The target is an HD/PDEase domain-containing protein from bacteria.

Target: MTNATFTSMDVSTKEEWLNIGAETAKNQPRVAEGILNMLRGMDAIVDGFVTDQLTHALQTATLAERAGADDEVVVAALCHDIGKAISVPNHPAIAAAILKPYVRPEVHFMIEAHQDFQGKHYYGHFGMNPDARKKHEGHPAYDLAAKFADEWDQKAFDPNYDTLPLEHFEDRVRAVFAKAKFVAAD
Starting binder: SNEEDAEALLDFSLWNLEGYTYSKRGVIKALEDFVDWVKNELEDEEYAEAIVEVFEDALEELRR

The two are predicted to dock like this:
Amino acid sequence: MTNATFTSMDVSTKEEWLNIGAETAKNQPRVAEGILNMLRGMDAIVDGFVTDQLTHALQTATLAERAGADDEVVVAALCHDIGKAISVPNHPAIAAAILKPYVRPEVHFMIEAHQDFQGKHYYGHFGMNPDARKKHEGHPAYDLAAKFADEWDQKAFDPNYDTLPLEHFEDRVRAVFAKAKFVAAD
Amino acid sequence: SNEEDAEALLDFSLWNLEGYTYSKRGVIKALEDFVDWVKNELEDEEYAEAIVEVFEDALEELRR
């Protein structure tokens, strides 16, 4: 099959779009490599913390793994702050949007809401509501989001912790991003 | 291979059908219409056969 020749979509053919569709979907393995490259670049982001953002991401994922979390949770933990490399004000939403096609809804919520949950530990310093998480009471993934924020994320700032390297997680990142989940809207 | 391309095309089709504008019934109808077009119009018979096989398996799953 050959590349399309159209210079505008309105003169395209169905056969051109069959090939474009197949080639677009066959590019999926490059998604994981793009994610890994963005994670590697996070070592340049410190933001006044004792550890850089790559170390924080690896430590969060390591804590989750050692607590027995499944691969979706571990990869989501690794990626949870990846949006800081793109747009800081909405970084939880960016990480959640990246993960949404590839993880179950509970894991998506864990990441989307993680700032509300982590606020327990520091919002009070800014006169903000440390109980922001309570608006999510009743959510099926509330306890998972709380565990992520309280036991892994907020504890992931120790330079002396035995944090596992990115190479340890690479194959799981490739596995999670290998194929999007399909969920029909009802 | 034709199978690999057919599977990629199924993934692409589902990505474009996913969203708040398509119901499960709407997704089934869209895939059925496409399979009918492949059977009647696509000249590459071996590729057509691979597409039909992959898409009919997906349709069977969706119809359950």

The structures and the changes in binding described here all come from computational models; none of them has been measured.

## D11Q + W15Q + K24F

The first mutant carried three substitutions. D11Q and W15Q lie in the binder's first helix, and K24F sits at the start of the second. They removed a negative charge, a large aromatic ring and a positive charge, in that order. The parent sequence had no reliable predicted pose, so what Asp11, Trp15 and Lys24 touched on the target could not be said.

Predicted affinity for the D11Q + W15Q + K24F variant went down. The mutant had no dependable pose either, so no contacts account for the loss, and it cannot be assigned to any one of the substitutions. The parent sequence was kept.

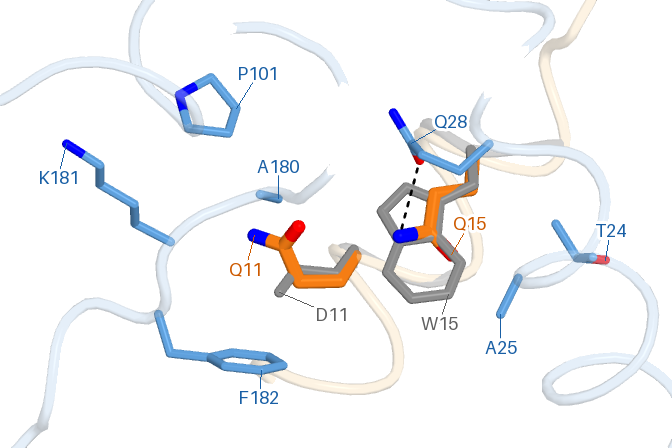
Close-up of D11Q and W15Q, with the old binder laid onto the new pose: old side chains in gray, new ones in orange, and target residues including Thr24, Ala25, Gln28 and Phe182 in blue. Each close-up shows one of several predicted models, with close polar atoms joined by dashes; the discussion ignores those that don't recur across predictions.

## L14V + E18F + L62E

The next mutant changed two positions in helix 1 and one in helix 3. L14V trimmed an apolar side chain, E18F replaced an acid with an aromatic ring, and L62E put a charge where there had been a leucine. The old residues still had no contacts that could be trusted.

L14V + E18F + L62E made predicted binding weaker. Again the model settled on no clear arrangement, so the contacts offer no explanation and the three effects cannot be separated. The starting design remained the parent.

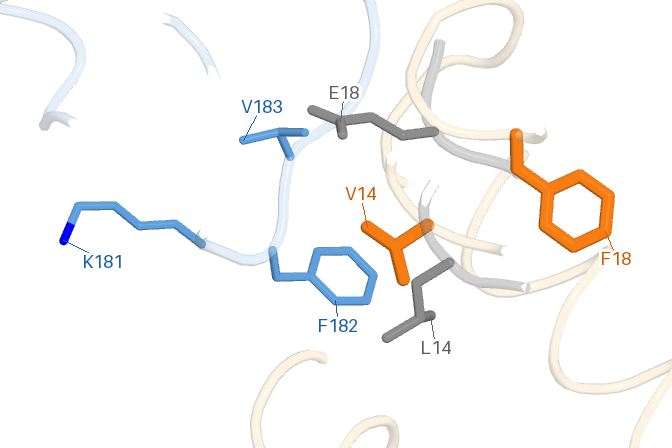
Close-up of L14V and E18F, with the target's Lys181, Phe182 and Val183.

## G26E

This was a single substitution near the start of helix 2, exchanging glycine, which has no side chain, for a long, negatively charged glutamate. Gly26 had no identifiable partner on the target.

Modeling suggested that, upon G26E, the binder roughly retained its affinity for the target. Without a reliable pose before or after, the contacts do not say why so large a chemical change mattered so little. The substitution was not carried forward.

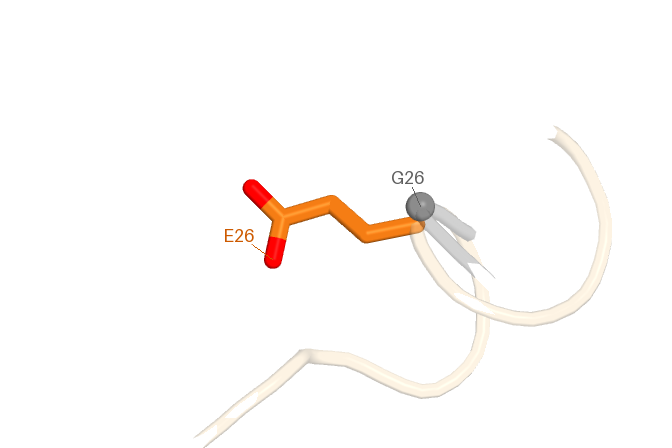
Close-up of G26E, where no target residue is close enough to be drawn.

## L9Y + E18T + T21G

Three substitutions came together here. L9Y gave helix 1 an aromatic ring with a hydroxyl, E18T replaced a charged side chain near the end of that helix with a small polar one, and T21G put glycine in the loop leading to helix 2. What the old residues touched was still unknown.

As a variant of the running best, L9Y + E18T + T21G was predicted to be a far stronger binder of the target. It also gave the model a pose with definable contacts. Binder Tyr9 lay against the target's Leu18, Gly21 and Ala22, and Thr18 sat against Phe182 and Val183, while the binder's new Gly21 made only slight contact with Ala185. A plausible reason is that the tyrosine ring suited the apolar surface on the target helix, but the gain belongs to the group. All three substitutions were carried forward.

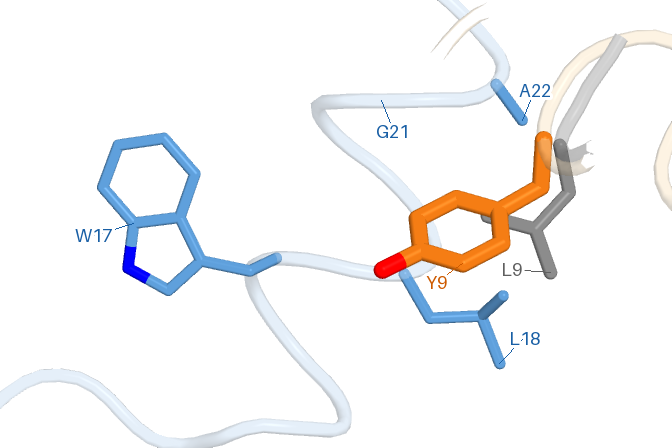
Close-up of L9Y, with the target's Trp17, Leu18, Gly21 and Ala22.

## W15Y

Trp15, in the middle of the binder's first helix, could now be placed. It packed against Thr24, Ala25 and Gln28 of a target helix and against Phe182 near the target's C-terminus. W15Y kept an aromatic side chain but made it smaller and added a hydroxyl.

With W15Y, the predicted hold of the binder on the target loosened. Tyr15 packed against Ala180 and gave up all of the tryptophan's former partners. The likely reason is size: the smaller ring did not replace the broad surface of the indole. The parent sequence kept Trp15.

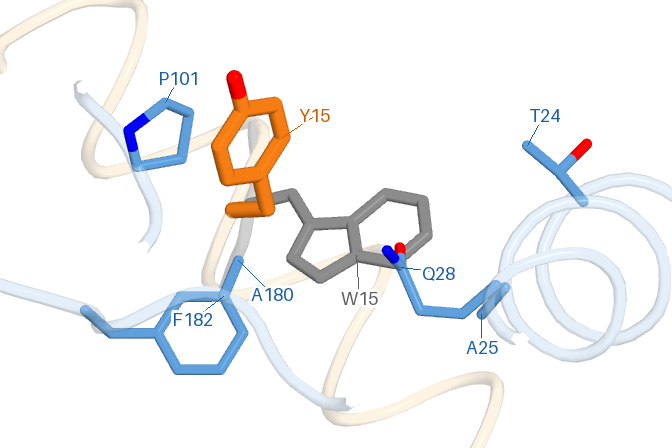
Close-up of W15Y, with the target's Thr24, Ala25, Gln28, Ala180 and Phe182 among the residues drawn.

## L17F

Leu17, late in helix 1, had no lasting contact with the target. L17F swapped one apolar side chain for a larger, aromatic one.

Predicted affinity for the L17F variant went up. Phe17 itself only grazed Phe182, and more changed around it. The side chain of Thr18 gained a hydrogen bond to the backbone of Val183, and Val27 and Leu62 came to rest on Phe182, while Asp11, Trp15 and Thr18 gave up their contacts with that residue. The benefit may therefore have been largely indirect, with the bulkier ring shifting its neighbors into a better arrangement. L17F joined the parent sequence.

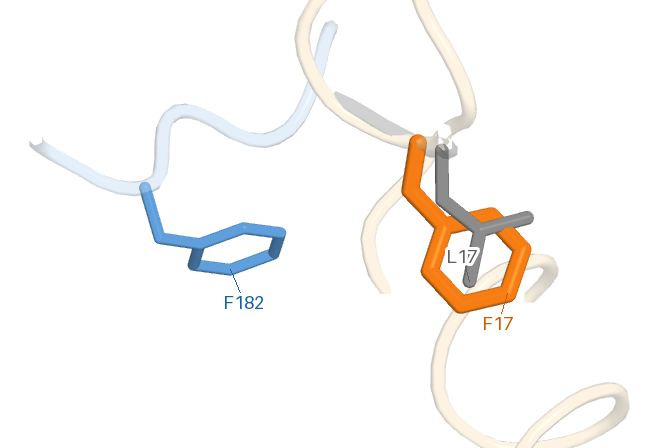
Close-up of L17F, with the target's Phe182.

## D5F + Y22D + Y47V

This mutant touched three separate parts of the binder. Asp5, early in helix 1, formed a salt bridge with the target's Lys26, although the like-charged Glu23 was also close. Tyr22, in the first loop, shared a backbone-to-backbone hydrogen bond with Ala185. Tyr47, in helix 3, packed against Met1 and Leu18.

D5F + Y22D + Y47V made predicted binding much weaker, and the confident pose disappeared. Phenylalanine cannot form the salt bridge that Asp5 made, which may have contributed, but the three substitutions cannot be told apart. None was kept.

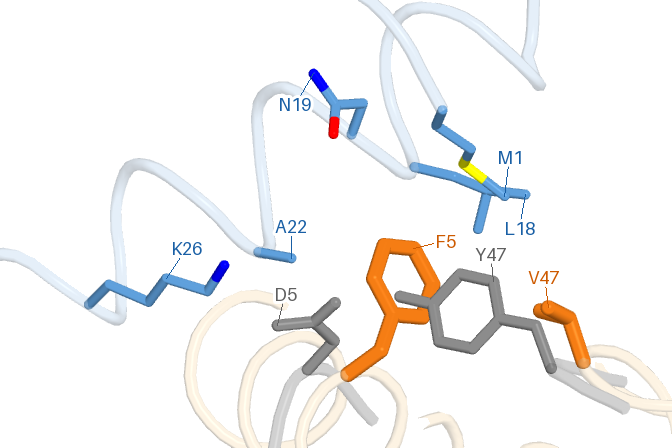
Close-up of D5F and Y47V, with the target's Met1, Leu18, Asn19, Ala22 and Lys26.

## D5L + Y9L + N16Q

All three substitutions fell in helix 1. D5L again removed the partner of Lys26. Y9L returned position 9 to its original leucine, replacing a tyrosine that packed against Leu18, Gly21 and Ala22. N16Q lengthened a polar side chain that had no steady contact with the target.

Modeling suggested that, upon D5L + Y9L + N16Q, the binder lost much of its affinity for the target. No trustworthy pose remained to show new contacts. Losing both a charge pair and an aromatic contact is a reasonable explanation, though their shares are unknown. The parent sequence stood.

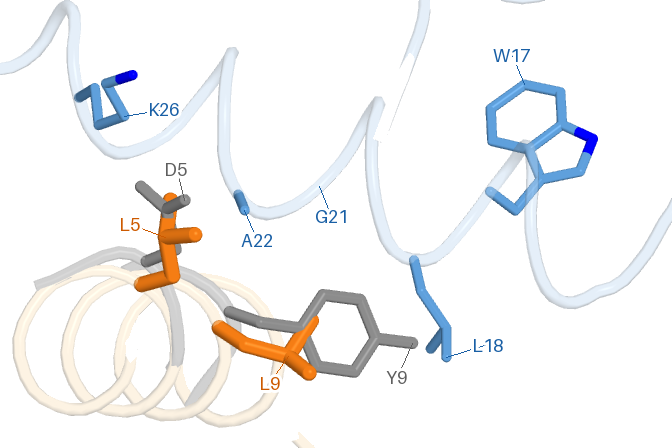
Close-up of D5L and Y9L, with the target's Trp17, Leu18, Gly21, Ala22 and Lys26.

## W15F

Position 15 was changed on its own again, this time to phenylalanine. In the current parent, Trp15 packed against the target's Thr24 and Ala25. W15F kept the aromatic character but removed the indole and its bulk.

As a variant of the running best, W15F was predicted to be a far weaker binder of the target. The pose was no longer dependable, so Phe15 could not be given any partners. As with tyrosine at this position, a single smaller ring probably could not stand in for the indole. Trp15 stayed.

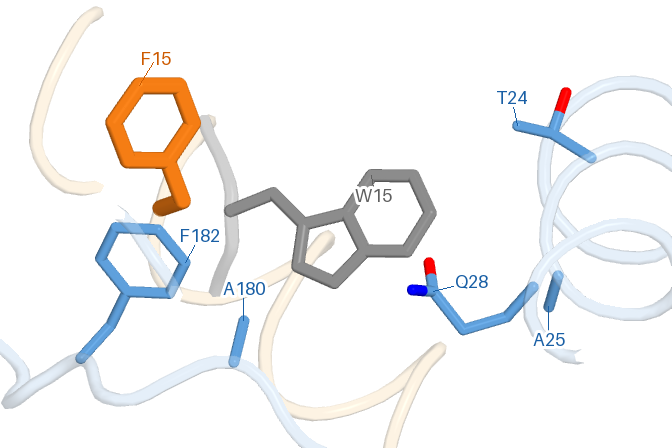
Close-up of W15F, with the target's Thr24, Ala25, Gln28, Ala180 and Phe182.

## Y22D + W37Y + Y47L

Y22D returned in new company. Tyr22 still held its backbone hydrogen bond with Ala185. Trp37, at the far end of helix 2, packed against Lys14 and Glu15 of the target, and Tyr47 lay against Met1 and Leu18. W37Y shrank an aromatic side chain, and Y47L replaced one with an aliphatic group.

With Y22D + W37Y + Y47L, the predicted hold of the binder on the target loosened greatly. The pose was lost, so no new contacts could be read. The extra negative charge in the loop and the smaller ring at 37 are both possible causes, and the data do not choose between them. The parent was unchanged.

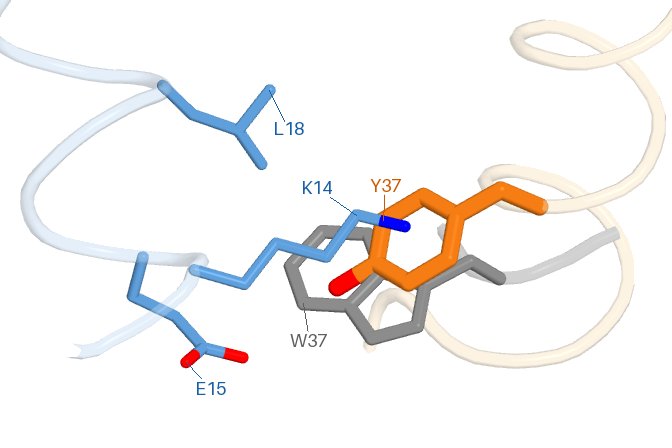
Close-up of W37Y, with the target's Lys14, Glu15 and Leu18.

## E43K + Y47L + A58F

Y47L appeared again, now with E43K, a charge reversal in the loop before helix 3, and A58F, which placed a large aromatic ring in helix 3. Tyr47 packed against Met1 and Leu18. Neither Glu43 nor Ala58 had a steady contact with the target.

Predicted affinity for the E43K + Y47L + A58F variant went up. Phe58 now packed against Phe182, while Leu47 kept Met1 but not Leu18, and Lys43 touched nothing steadily. Tyr9 lost Ala22, and Leu62 lost Phe182. The new aromatic contact at position 58 is the likeliest source of the gain, though the substitutions were never separated. All three became part of the parent sequence.

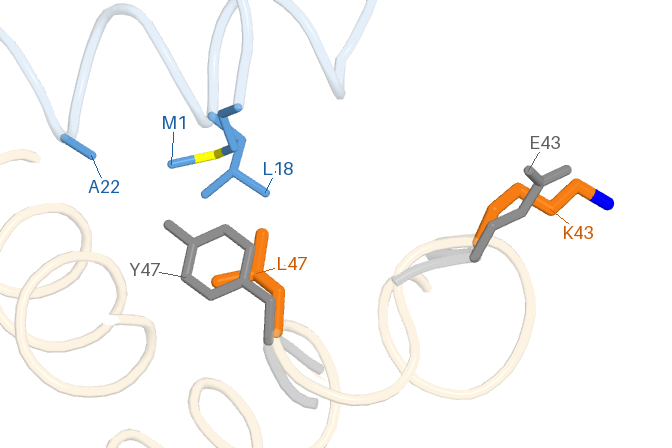
Close-up of E43K and Y47L, with the target's Met1, Leu18 and Ala22.

## Y9V

Tyr9 was now tested alone. It packed against the target's Leu18 and Gly21, and Y9V replaced its ring with a small, branched aliphatic group.

Y9V made predicted binding weaker. Val9 still reached Leu18 and also met Ala22, but it left Gly21. Elsewhere, Trp15 picked up Gln28 while Leu42 lost Leu18. Valine is apolar enough for this surface, so the shortfall probably reflects its smaller size. Tyr9 was retained.

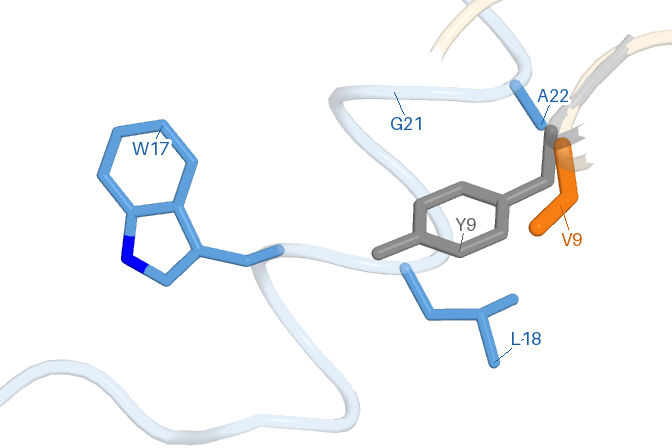
Close-up of Y9V, with the target's Trp17, Leu18, Gly21 and Ala22.

## W15F + T18F + S23N

W15F came back with two partners. Trp15 packed against Thr24 and Ala25. Thr18 used its side chain to hydrogen-bond to the backbone of Val183 and also packed against that residue. Ser23, in the loop, made only light contact with Ala184 and Ala185.

Modeling suggested that, upon W15F + T18F + S23N, the binder lost much of its affinity for the target, and its confident pose with it. The side chain of phenylalanine cannot form the hydrogen bond that Thr18 made, which may have added to the cost of losing Trp15. The effect of S23N remains hidden. The parent sequence did not change.

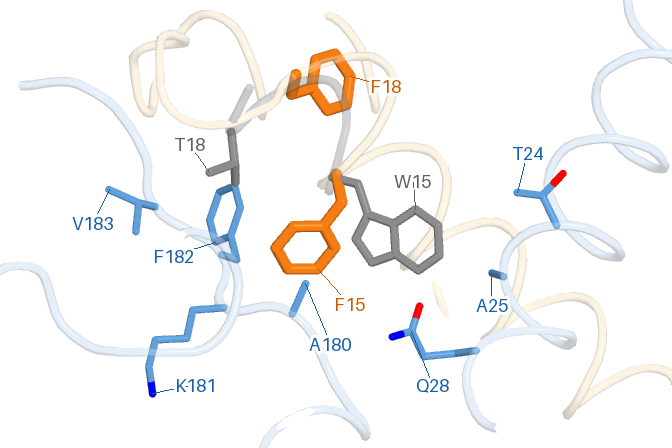
Close-up of W15F and T18F, laid onto the earlier design's pose, with Thr24, Ala25, Phe182 and Val183 among the target residues drawn.

## A8W + F12E + S23V

Ala8 and Phe12 both face the target from helix 1. Ala8 packed against Ala22 and Lys26, and Phe12 against Gly21 and Thr24. A8W introduced a very large side chain, F12E traded an aromatic ring for a charge, and S23V made the lightly touching loop residue apolar.

As a variant of the running best, A8W + F12E + S23V was predicted to be a far weaker binder of the target. No reliable pose survived. Crowding at position 8 and the loss of apolar contact at position 12 are both plausible, but neither was tested alone. The substitutions were dropped.

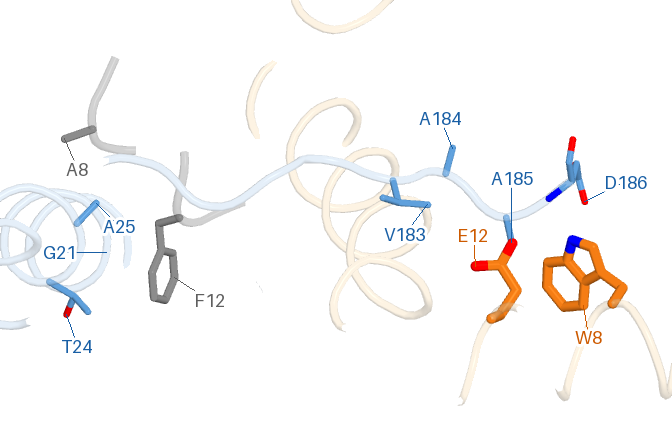
Close-up of A8W and F12E, laid onto the earlier design's pose, with Gly21, Thr24, Ala25 and Val183 among the target residues drawn.

## Y22G

Tyr22 was changed by itself for the first time. Its recorded link to the target was the backbone-to-backbone hydrogen bond with Ala185, which does not depend on the side chain. Y22G removed that side chain entirely.

With Y22G, the predicted hold of the binder on the target loosened greatly, even though the hydrogen bond to Ala185 survived. Lys24 gained contact with Ala184, but Thr18 lost both its hydrogen bond and its packing at Val183. Glycine is the most flexible residue, so the loop may have become less able to support its neighbors. The parent kept Tyr22.

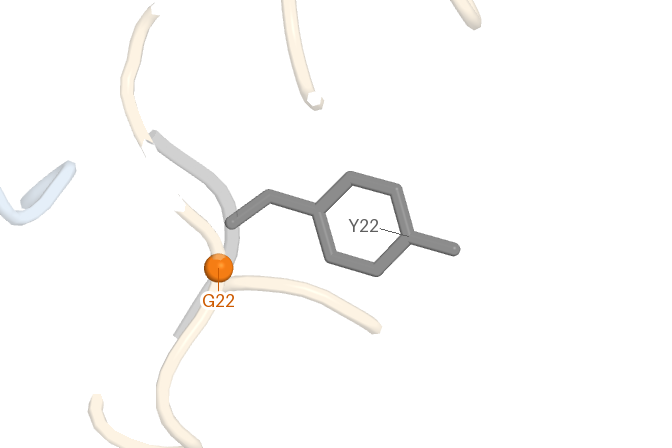
Close-up of Y22G, where no target residue is close enough to be drawn.

## Y9L + W15F + S23D

The last mutant combined substitutions at three familiar positions. Tyr9 packed against Leu18 and Gly21, Trp15 against Thr24 and Ala25, and Ser23 lightly touched Ala184 and Ala185.

Predicted affinity for the Y9L + W15F + S23D variant went down sharply. Leu9 met Leu18 and Ala22, Phe15 kept only Ala25, and Asp23 just brushed Ala185. Trp37 gained Leu18, but Ile51 lost it, and Thr18 lost its contacts with Val183. The smaller side chains at 9 and 15 probably weakened the packing, though the shares are unresolved. The parent sequence therefore stood as the best design.

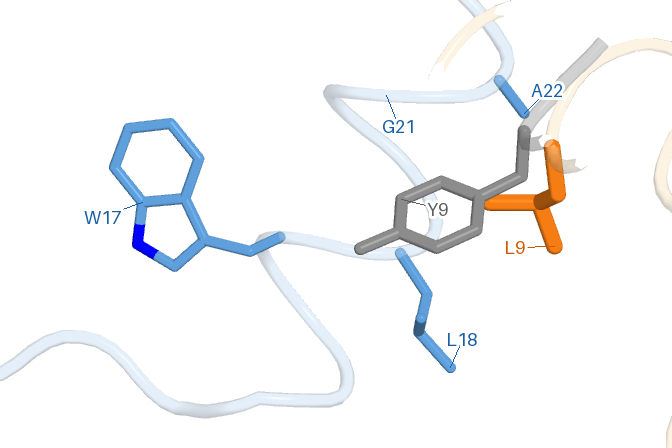
Close-up of Y9L, with the target's Trp17, Leu18, Gly21 and Ala22.

## The best design

The best design carried L9Y, L17F, E18T, T21G, E43K, Y47L and A58F, and was predicted to bind far more strongly than the starting sequence.

Final binder: SNEEDAEAYLDFSLWNFTGYGYSKRGVIKALEDFVDWVKNELKDEELAEAIVEVFEDFLEELRR

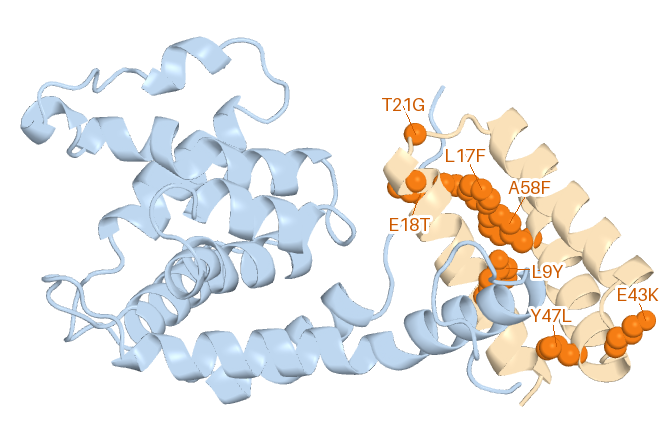
The whole final complex, with the target in pale blue, the binder in pale orange, and the side chains that differ from the start shown as orange spheres.

## What this target wants from a binder

The predictions favor a binder whose first helix lies against the target helix running from Lys14 to Gln28. Trp15 is the clearest requirement: tyrosine and phenylalanine each failed there alone, so the side chain should be aromatic and as large as tryptophan. Position 9 favors tyrosine. Valine alone was worse, and leucine appeared only in weaker groups. Around them, Ala8 is small and Phe12 apolar. Their replacements lost only as part of a group, so keeping them is sensible but less certain.

The target's C-terminal stretch, around Phe182 and Val183, favors apolar and aromatic neighbors, including Leu14, Val27 and Phe58. Phe17 helped on its own, with little direct contact. Thr18 suits a spot where a small side chain can hydrogen-bond to the backbone of Val183; phenylalanine there appeared only in losing groups.

Tyr22 is best left alone. Glycine was costly by itself, and aspartate appeared in two failed groups, although the contacts do not fully explain why.

Near Lys14, Glu15 and Leu18, the predicted interface uses Phe34, Trp37, Leu42 and Ile51, while Leu47 covers Met1. Acids pair with lysines at the edges, Asp5 with Lys26 and Asp11 with Lys179. Removing either acid coincided with a loss, but never in isolation.

What the predictions advise against is shrinking the ring at 15 or 9 or stripping the side chain from 22. More tentatively, they also disfavor placing a charge at 12 or giving up the acid at 5.